# Fitting a minibinder to a bacterial RNA 2',3'-cyclic phosphodiesterase

A site rich in both arginines and aromatic rings poses two chemical problems at once. Charged groups need polar partners when a binder displaces their water, while the rings beside them offer nonpolar surface that rewards a close fit. A 64-residue minibinder meets such a site on its target, a bacterial RNA 2',3'-cyclic phosphodiesterase.

Target sequence: MNAIRAFIAIDLPEDLRHKLGEIMDSLKKKTPRAVRWVPPQNIHLTLKFLGNVSPNNLNTLTQMLRQEALRHSPMQFSVGSLGAFPSKQRPRVIWVGVHAPPALMDLQRCVDQETAVLGYPVEEREYSPHLTLGRVSQNVTALELRQIADALFDTHVGDLGVVRVTEIRLYRSDLQPGGSVYTPLFTAPLKR

Starting binder: MPKFLDDNGTLTSRPALMFYARELKETAFSPEEYIADLEEVIKISNEENKEIAKEMIKKTKEEQ

Modelled complex:
């Protein structure tokens, strides 16, 4: 039937989502209404964006994810710093940084490679983990863009803590009038 | 995190382009928004990255 838009990600704990929400609230006060902010419940660490996935392939995909996840032990990553793509001077995507240990980089690499066997080509780029907070509108004025950049430079975000990774999840993404809605399709626990 | 723009504000790295385009595609609400994002990417890119971004636009239009 119709393809679904899907991605593989790691969920964030509630206390971190609250801290990120407070940072976004602070930024909203300093920025024009030219930023589309991610609701705190939607913030996640993406491992692989799959794009269009046929529902007929979901069983094979979830079986691969289950088996791959069991090859990796739980690990931790730390969260901190505020930035933007392509730069804080020219912000289009606003993010909080992630310091990933080798084990998280290995997990991402293996997921990328195994999904490529199923028809989702490997990412050409190195994995640069981050937590997306929002996107700047294409209709932003030069004054508004400067206001956003100033807010990013004026806002200090230090260490927000550590996240223990015990599972990976497959999500479908559906765009609705109020924004994207993510529906979990499968949860794959890591090795105990 | 890698540096995406050189000292002149130009997007000269192919890996940086590929990463940035992925982020724009993942977060876009529509193919039209993604195409508009890529048009802005072209404006800050060197000649090689402009051609890559133009091809991304073409493929996106072919997918509807």
């Amino acid at each position: 039937m119709n393809a679904i838009r899907a991605f593989i990600a790691i969920d964030l704990p509630e206390d971190l989502r609250h801290k990120l929400g407070e940072i976004m609230d602070s930024l909203k006060k300093k920025t024009p209404r030219a930023v589309r902010w991610v609701p705190p419940q939607n913030i996640h660490l993406t491992l692989k964006f799959l794009g269009n996935v046929s529902p007929n392939n979901l069983n094979t995909l979830t079986q691969m994810l289950r088996q791959e996840a069991l090859r990796h032990s739980p690990m931790q990553f730390s969260v901190g710093s505020l930035g933007a793509f392509p730069s804080k001077q020219r912000p289009r995507v606003i993010w909080v940084g992630v310091h990933a240990p080798p084990a998280l980089m290995d997990l991402q690499r293996c997921v990328d490679q195994e999904t490529a066997v199923l028809g989702y080509p490997v990412e050409e780029r190195e994995y640069s983990p981050h937590l997306t907070l929002g996107r700047v509108s294409q209709n932003v004025t030069a004054l508004e863009l400067r206001q956003i950049a100033d807010a990013l430079f004026d806002t200090h975000v230090g260490d927000l803590g550590v996240v223990r990774v015990t599972e990976i999840r497959l999500y479908r993404s559906d765009l609705q009038p109020g924004g994207s809605v993510y529906t979990p399709l499968f949860t794959a626990p890591l090795k105990r | 995190m890698p540096k995406f723009l050189d000292d002149n504000g130009t997007l000269t790295s192919r890996p940086a382009l590929m990463f940035y385009a992925r982020e724009l595609k993942e977060t876009a609400f529509s193919p039209e928004e993604y195409i508009a994002d890529l048009e802005e990417v072209i404006k800050i890119s060197n000649e090689e990255n402009k051609e890559i971004a133009k091809e991304m636009i073409k493929k996106t239009k072919e997918e509807q």

All structures and binding effects here are computed, and only experiments could confirm them.

The binder's opening loop lies against target F85, P86 and W95. Its first helix runs past target F49 and H130, and the next loop and second helix meet target R36, R92 and R135. Each mutant is made from the incumbent, the best design so far, and compared with it.

## F29→L

F29→L, when placed in the incumbent, leaves predicted binding about where it was. In the loop between the helices, binder F29 rests against target R36, L175 and G179, whereas leucine reaches only R36. The ring's extra reach appears to add little, but leucine offers no advantage, so F29 stays.

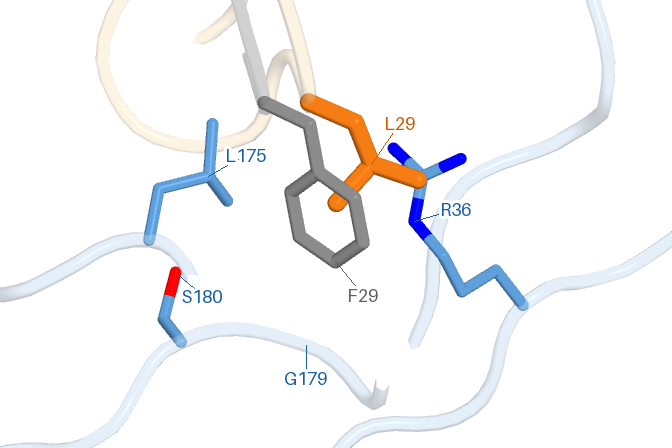
F29→L beside target R36, L175, G179 and S180, with the old side chain gray, the new one orange and target residues blue. Here and below, any dashes link polar atoms that lie close in one sampled model; the text follows the consensus of the predictions, so the two can differ.

## V41→A

With V41→A in place, the binder is expected to bind about the same. Neither side chain at this position in the second helix makes a lasting contact with the target, which may explain why trimming it has so little effect.

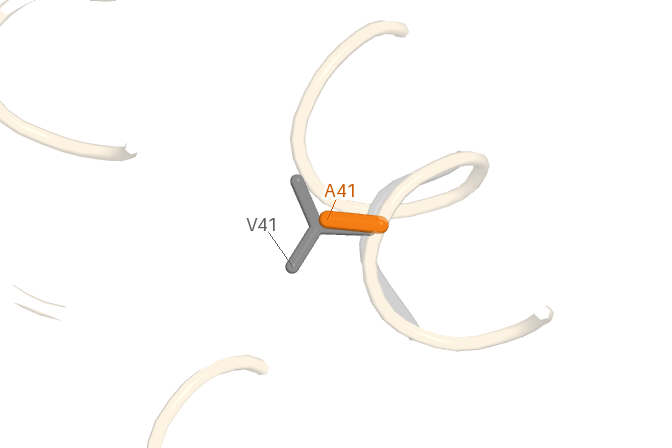
V41→A, with no target residue near enough to be drawn.

## L5→F

Predicted binding strength for the L5→F mutant seems level with the incumbent. Binder L5, in the opening loop, touches target P86, and phenylalanine extends to R90 as well. Elsewhere, binder K25 settles against target F49, while binder E23 loses its hydrogen bond to target T132. The gains and the loss may cancel.

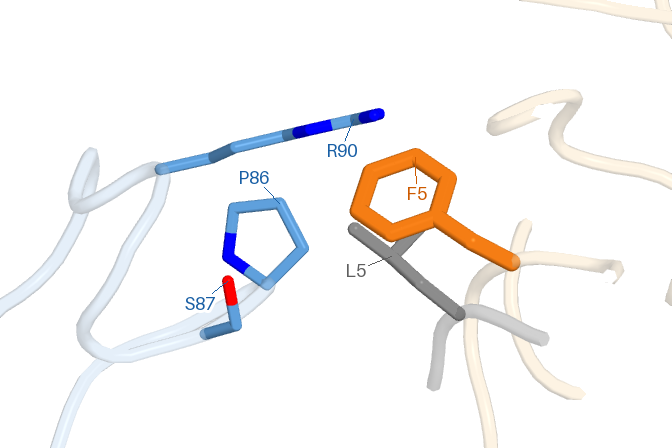
L5→F near target P86, S87 and R90.

## Y20→F

Y20→F pushes modelled binding essentially nowhere. From the first helix, either ring lies against target F85, P86 and R92. The mutation removes only a hydroxyl, so that group seems dispensable here.

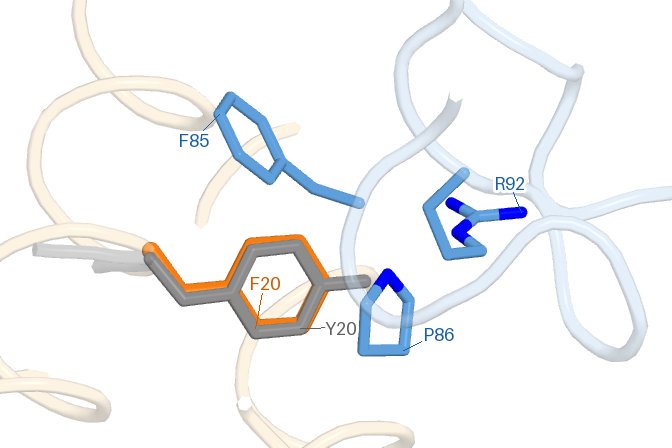
Y20→F with target F85, P86 and R92.

## A36→I

Swap in A36→I and the binder is predicted to bind much like the incumbent. Alanine in the second helix already touches target Q138, and isoleucine finds no further partner. More hydrocarbon against a polar glutamine probably has little to offer.

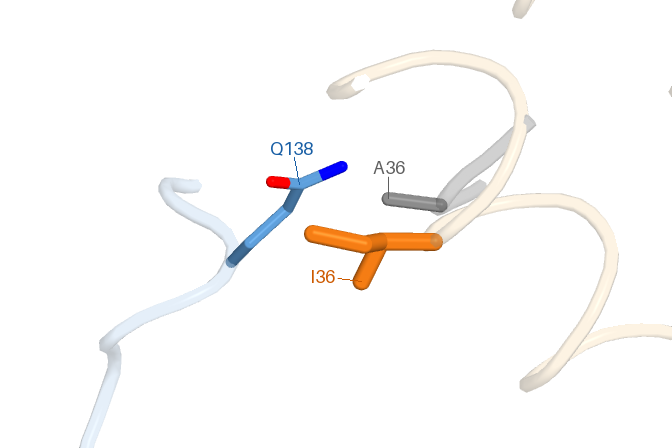
A36→I next to target Q138.

## R14→K

If R14→K is introduced, binding is expected to stay about the same. Binder R14, in the first helix, forms a salt bridge with target E124, which lysine only grazes. The bridge may be worth little, as often happens when water competes for both charges. The starting design remains the incumbent.

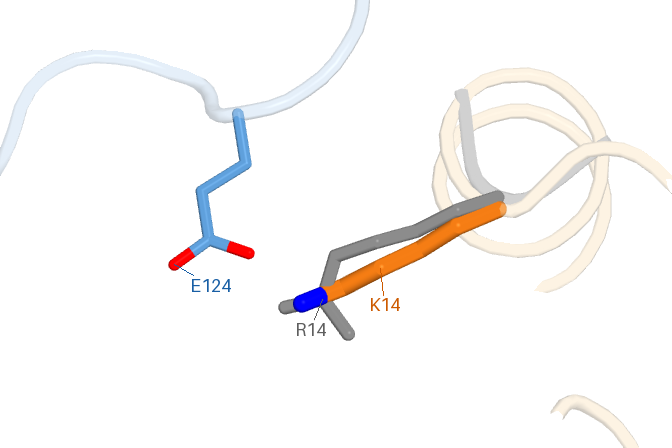
R14→K with target E124.

## A28→V

Placed in the incumbent, A28→V shifts predicted binding sharply for the worse. Alanine in the loop between the helices only brushes target R36 and R135, while valine presses against target R5 and L175. Binder L24 now leans on target R135 but loses its backbone hydrogen bond to it. Farther away, binder Y20 trades target P86 for V93, and binder M1 loses target F85.

A likely reading is that the branched side chain needs more room than it has and nudges the binder out of place. New contacts can cost more than they earn.

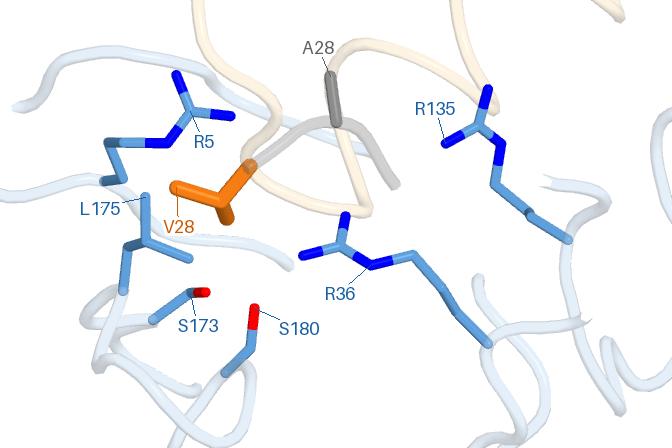
A28→V among target R5, R36, R135 and L175.

## D37→V

With D37→V in place, the binder is predicted to bind far worse. From the second helix, binder D37 forms salt bridges with target R92 and R135 and a hydrogen bond with Q138. The mutant cannot be placed reliably on the target, so its contacts are unknown. Valine has neither charge nor a polar side chain, and the penalty plausibly comes from depriving the arginines of a partner.

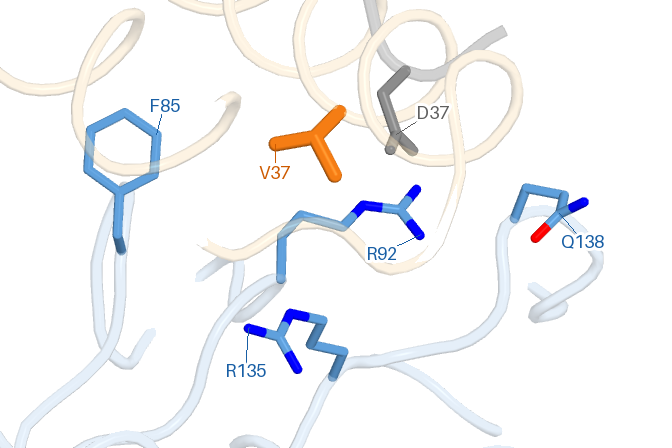
D37→V with target F85, R92, R135 and Q138.

## M1→F

Computed binding strength for the M1→F mutant looks level with the incumbent. At the start of the opening loop, both side chains nestle against target F85, W95, S128 and H130. Binder K25 also picks up target F49, without evident benefit. The patch around the binder's first residue seems to accept a flexible chain or a ring equally well.

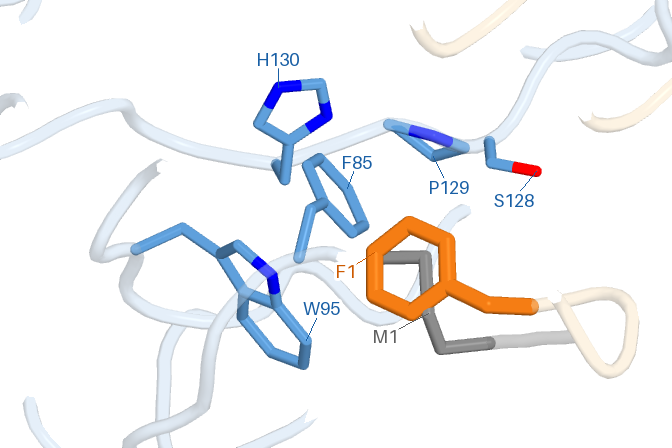
M1→F beside target F85, W95, S128 and H130.

## D37→L

D37→L pushes predicted binding steeply downward. The mutation removes the carboxylate that engages target R92, R135 and Q138, and again no trustworthy bound arrangement emerges. Leucine is closer to aspartate in shape than valine is, so the two results together point to lost charge and hydrogen bonding as the probable cause.

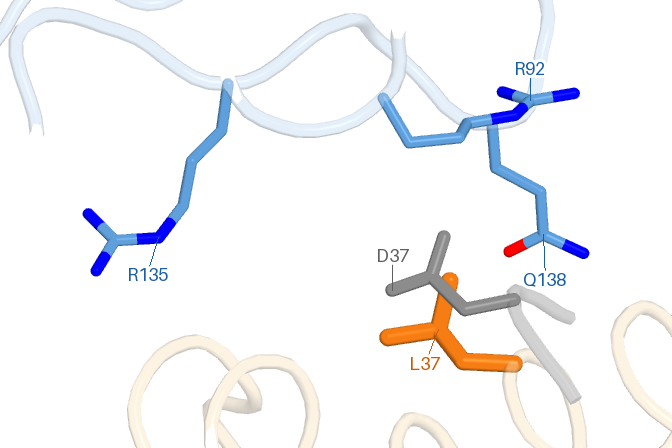
D37→L near target R92, R135 and Q138.

## E33→D

Swap in E33→D and the design ends up a much weaker binder in the prediction. In the second helix, binder E33 forms a salt bridge with target R36 and lies against R135. Aspartate forms salt bridges with both, but the snug contact with R135 goes, and binder F29 loses target L175.

The charge is unchanged, so reach is the likely issue: a shorter acid may have to pull its surroundings out of position to meet the arginines. The starting design is still the incumbent.

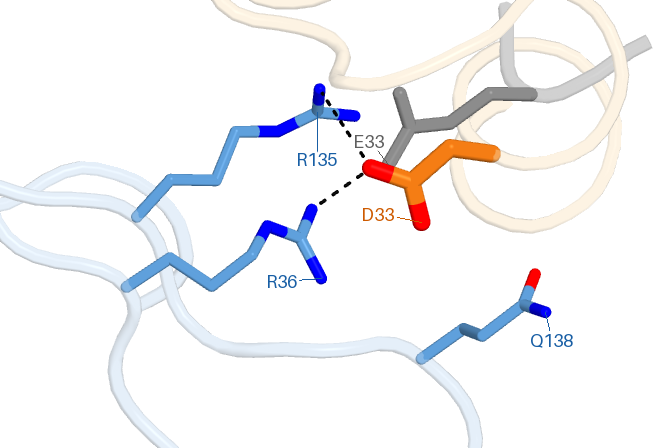
E33→D with target R36, R135 and Q138.

## K25→L

If K25→L is introduced, binding is predicted to improve. Binder K25, late in the first helix, holds target R5 through a backbone hydrogen bond. Leucine keeps that bond and adds contact with target F49.

Lysine also reaches F49 in the L5→F and M1→F mutants without a net gain, so the kind of contact may matter. Leucine can cover the ring without bringing a positive charge to an arginine-rich site. This mutant becomes the incumbent, and L25 is carried forward.

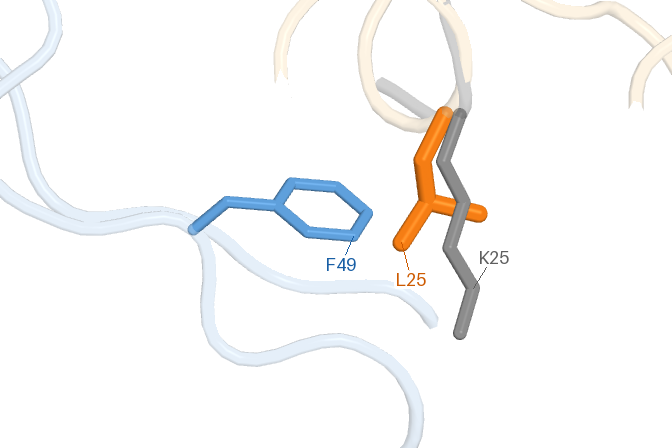
K25→L next to target F49.

## E40→D

E40→D, placed in the new incumbent, leaves computed binding essentially unchanged. Glutamate at this position in the second helix has no persistent target partner, and aspartate only skims target Q138. Binder E33 loses its backbone hydrogen bond to Q138, apparently at little cost. E40 is retained.

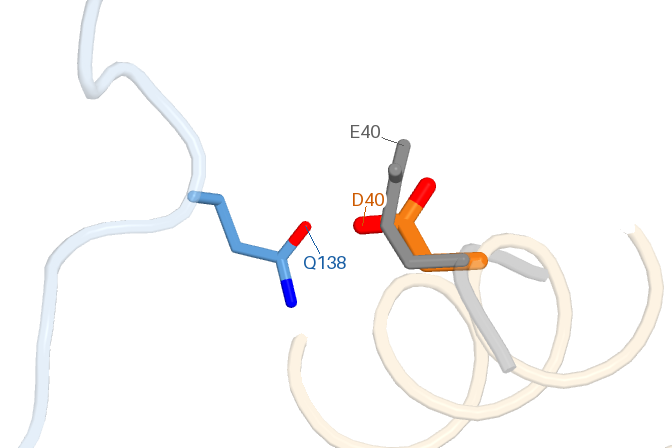
E40→D near target Q138.

## L24→I

With L24→I in place, the binder is expected to bind far worse. Both residues make the same backbone hydrogen bond from the first helix to target R135. Around them, binder E23 gains contact with target V93 and binder A36 with target Q138, but binder E33 and D37 both lose their hydrogen bonds to Q138.

Isoleucine branches closer to the backbone, which may disturb how the helices sit together. The E33 bond also disappears in E40→D, so that loss alone is unlikely to explain the drop.

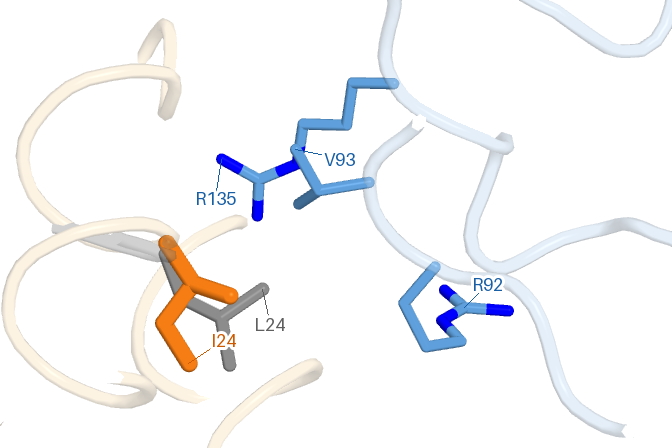
L24→I with target R92, V93 and R135.

## F4→I

Predicted binding strength for the F4→I mutant is higher than for the incumbent. In the opening loop, phenylalanine touches target F85 and P86, while isoleucine keeps only P86. Binder L5 gains target R90, but binder F19 no longer rests on target H130, nor binder R22 on target F49.

The loop may settle more comfortably around a smaller side chain, though the contacts do not clearly explain the gain. The mutant, carrying I4 and L25, becomes the incumbent.

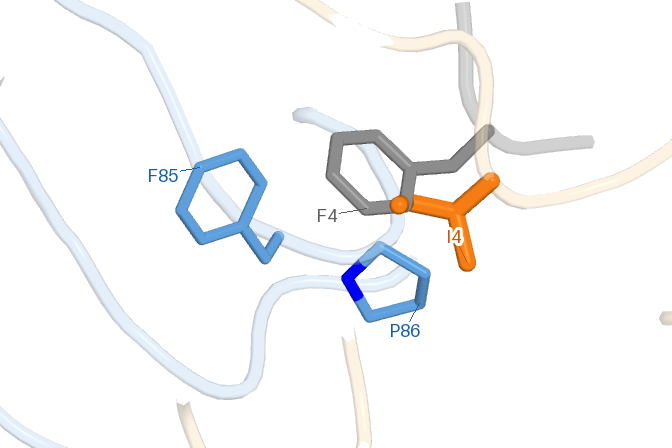
F4→I beside target F85 and P86.

## F29→L alongside I4 and L25

In this background, F29→L moves modelled binding neither up nor down to any real degree. Leucine keeps target R36 and L175 but gives up G179. Target R125 gains a backbone hydrogen bond from binder F19 and a salt bridge with binder E26. As before, either hydrophobic residue seems to serve in this loop, and F29 stays.

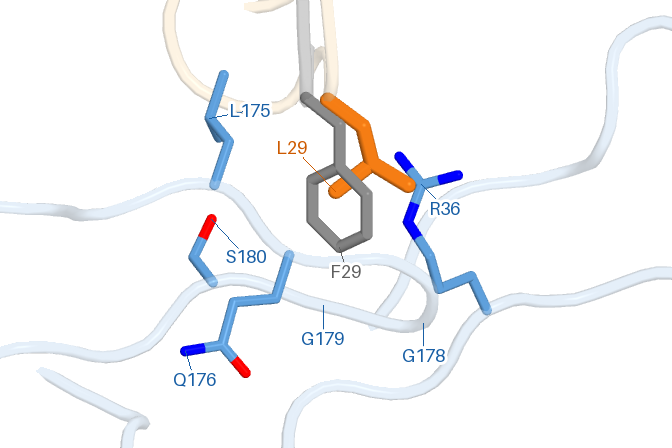
F29→L among target R36, L175, G179 and S180.

## The design with K25→L and F4→I

The best design overall carries K25→L and F4→I. It is predicted to bind far better than the starting design, and its interface is modelled with confidence.

Final binder: MPKILDDNGTLTSRPALMFYARELLETAFSPEEYIADLEEVIKISNEENKEIAKEMIKKTKEEQ

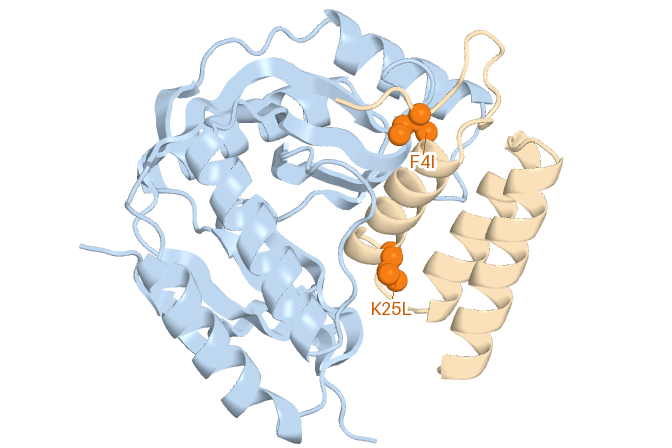
The whole final complex, with the target pale blue, the binder pale orange and the side chains from K25→L and F4→I as orange spheres.

## What this target wants from a binder

The predictions favor acids facing the target's arginines: glutamate at binder position 33, with the reach to engage target R36 and R135, and aspartate at 37, paired with target R135 and Q138. Backbone hydrogen bonds from binder residues 24 to 28 tie down target R5, R36 and R135. This stretch appears sensitive to shape, preferring leucine at 24 and a small alanine at 28.

Nonpolar contact is favored in particular places, with leucine at binder position 25 against target F49 and isoleucine at 4 against target P86. Binder M1, F19, Y20 and E23 cover the area around target F85, although F19 and E23 are untested. There is latitude for methionine or phenylalanine at binder position 1, tyrosine or phenylalanine at 20, and leucine or phenylalanine at 5 and 29.

The predictions argue against hydrophobic replacements for binder D37, a shorter acid at 33, and side chains that branch next to the backbone at 24 or 28.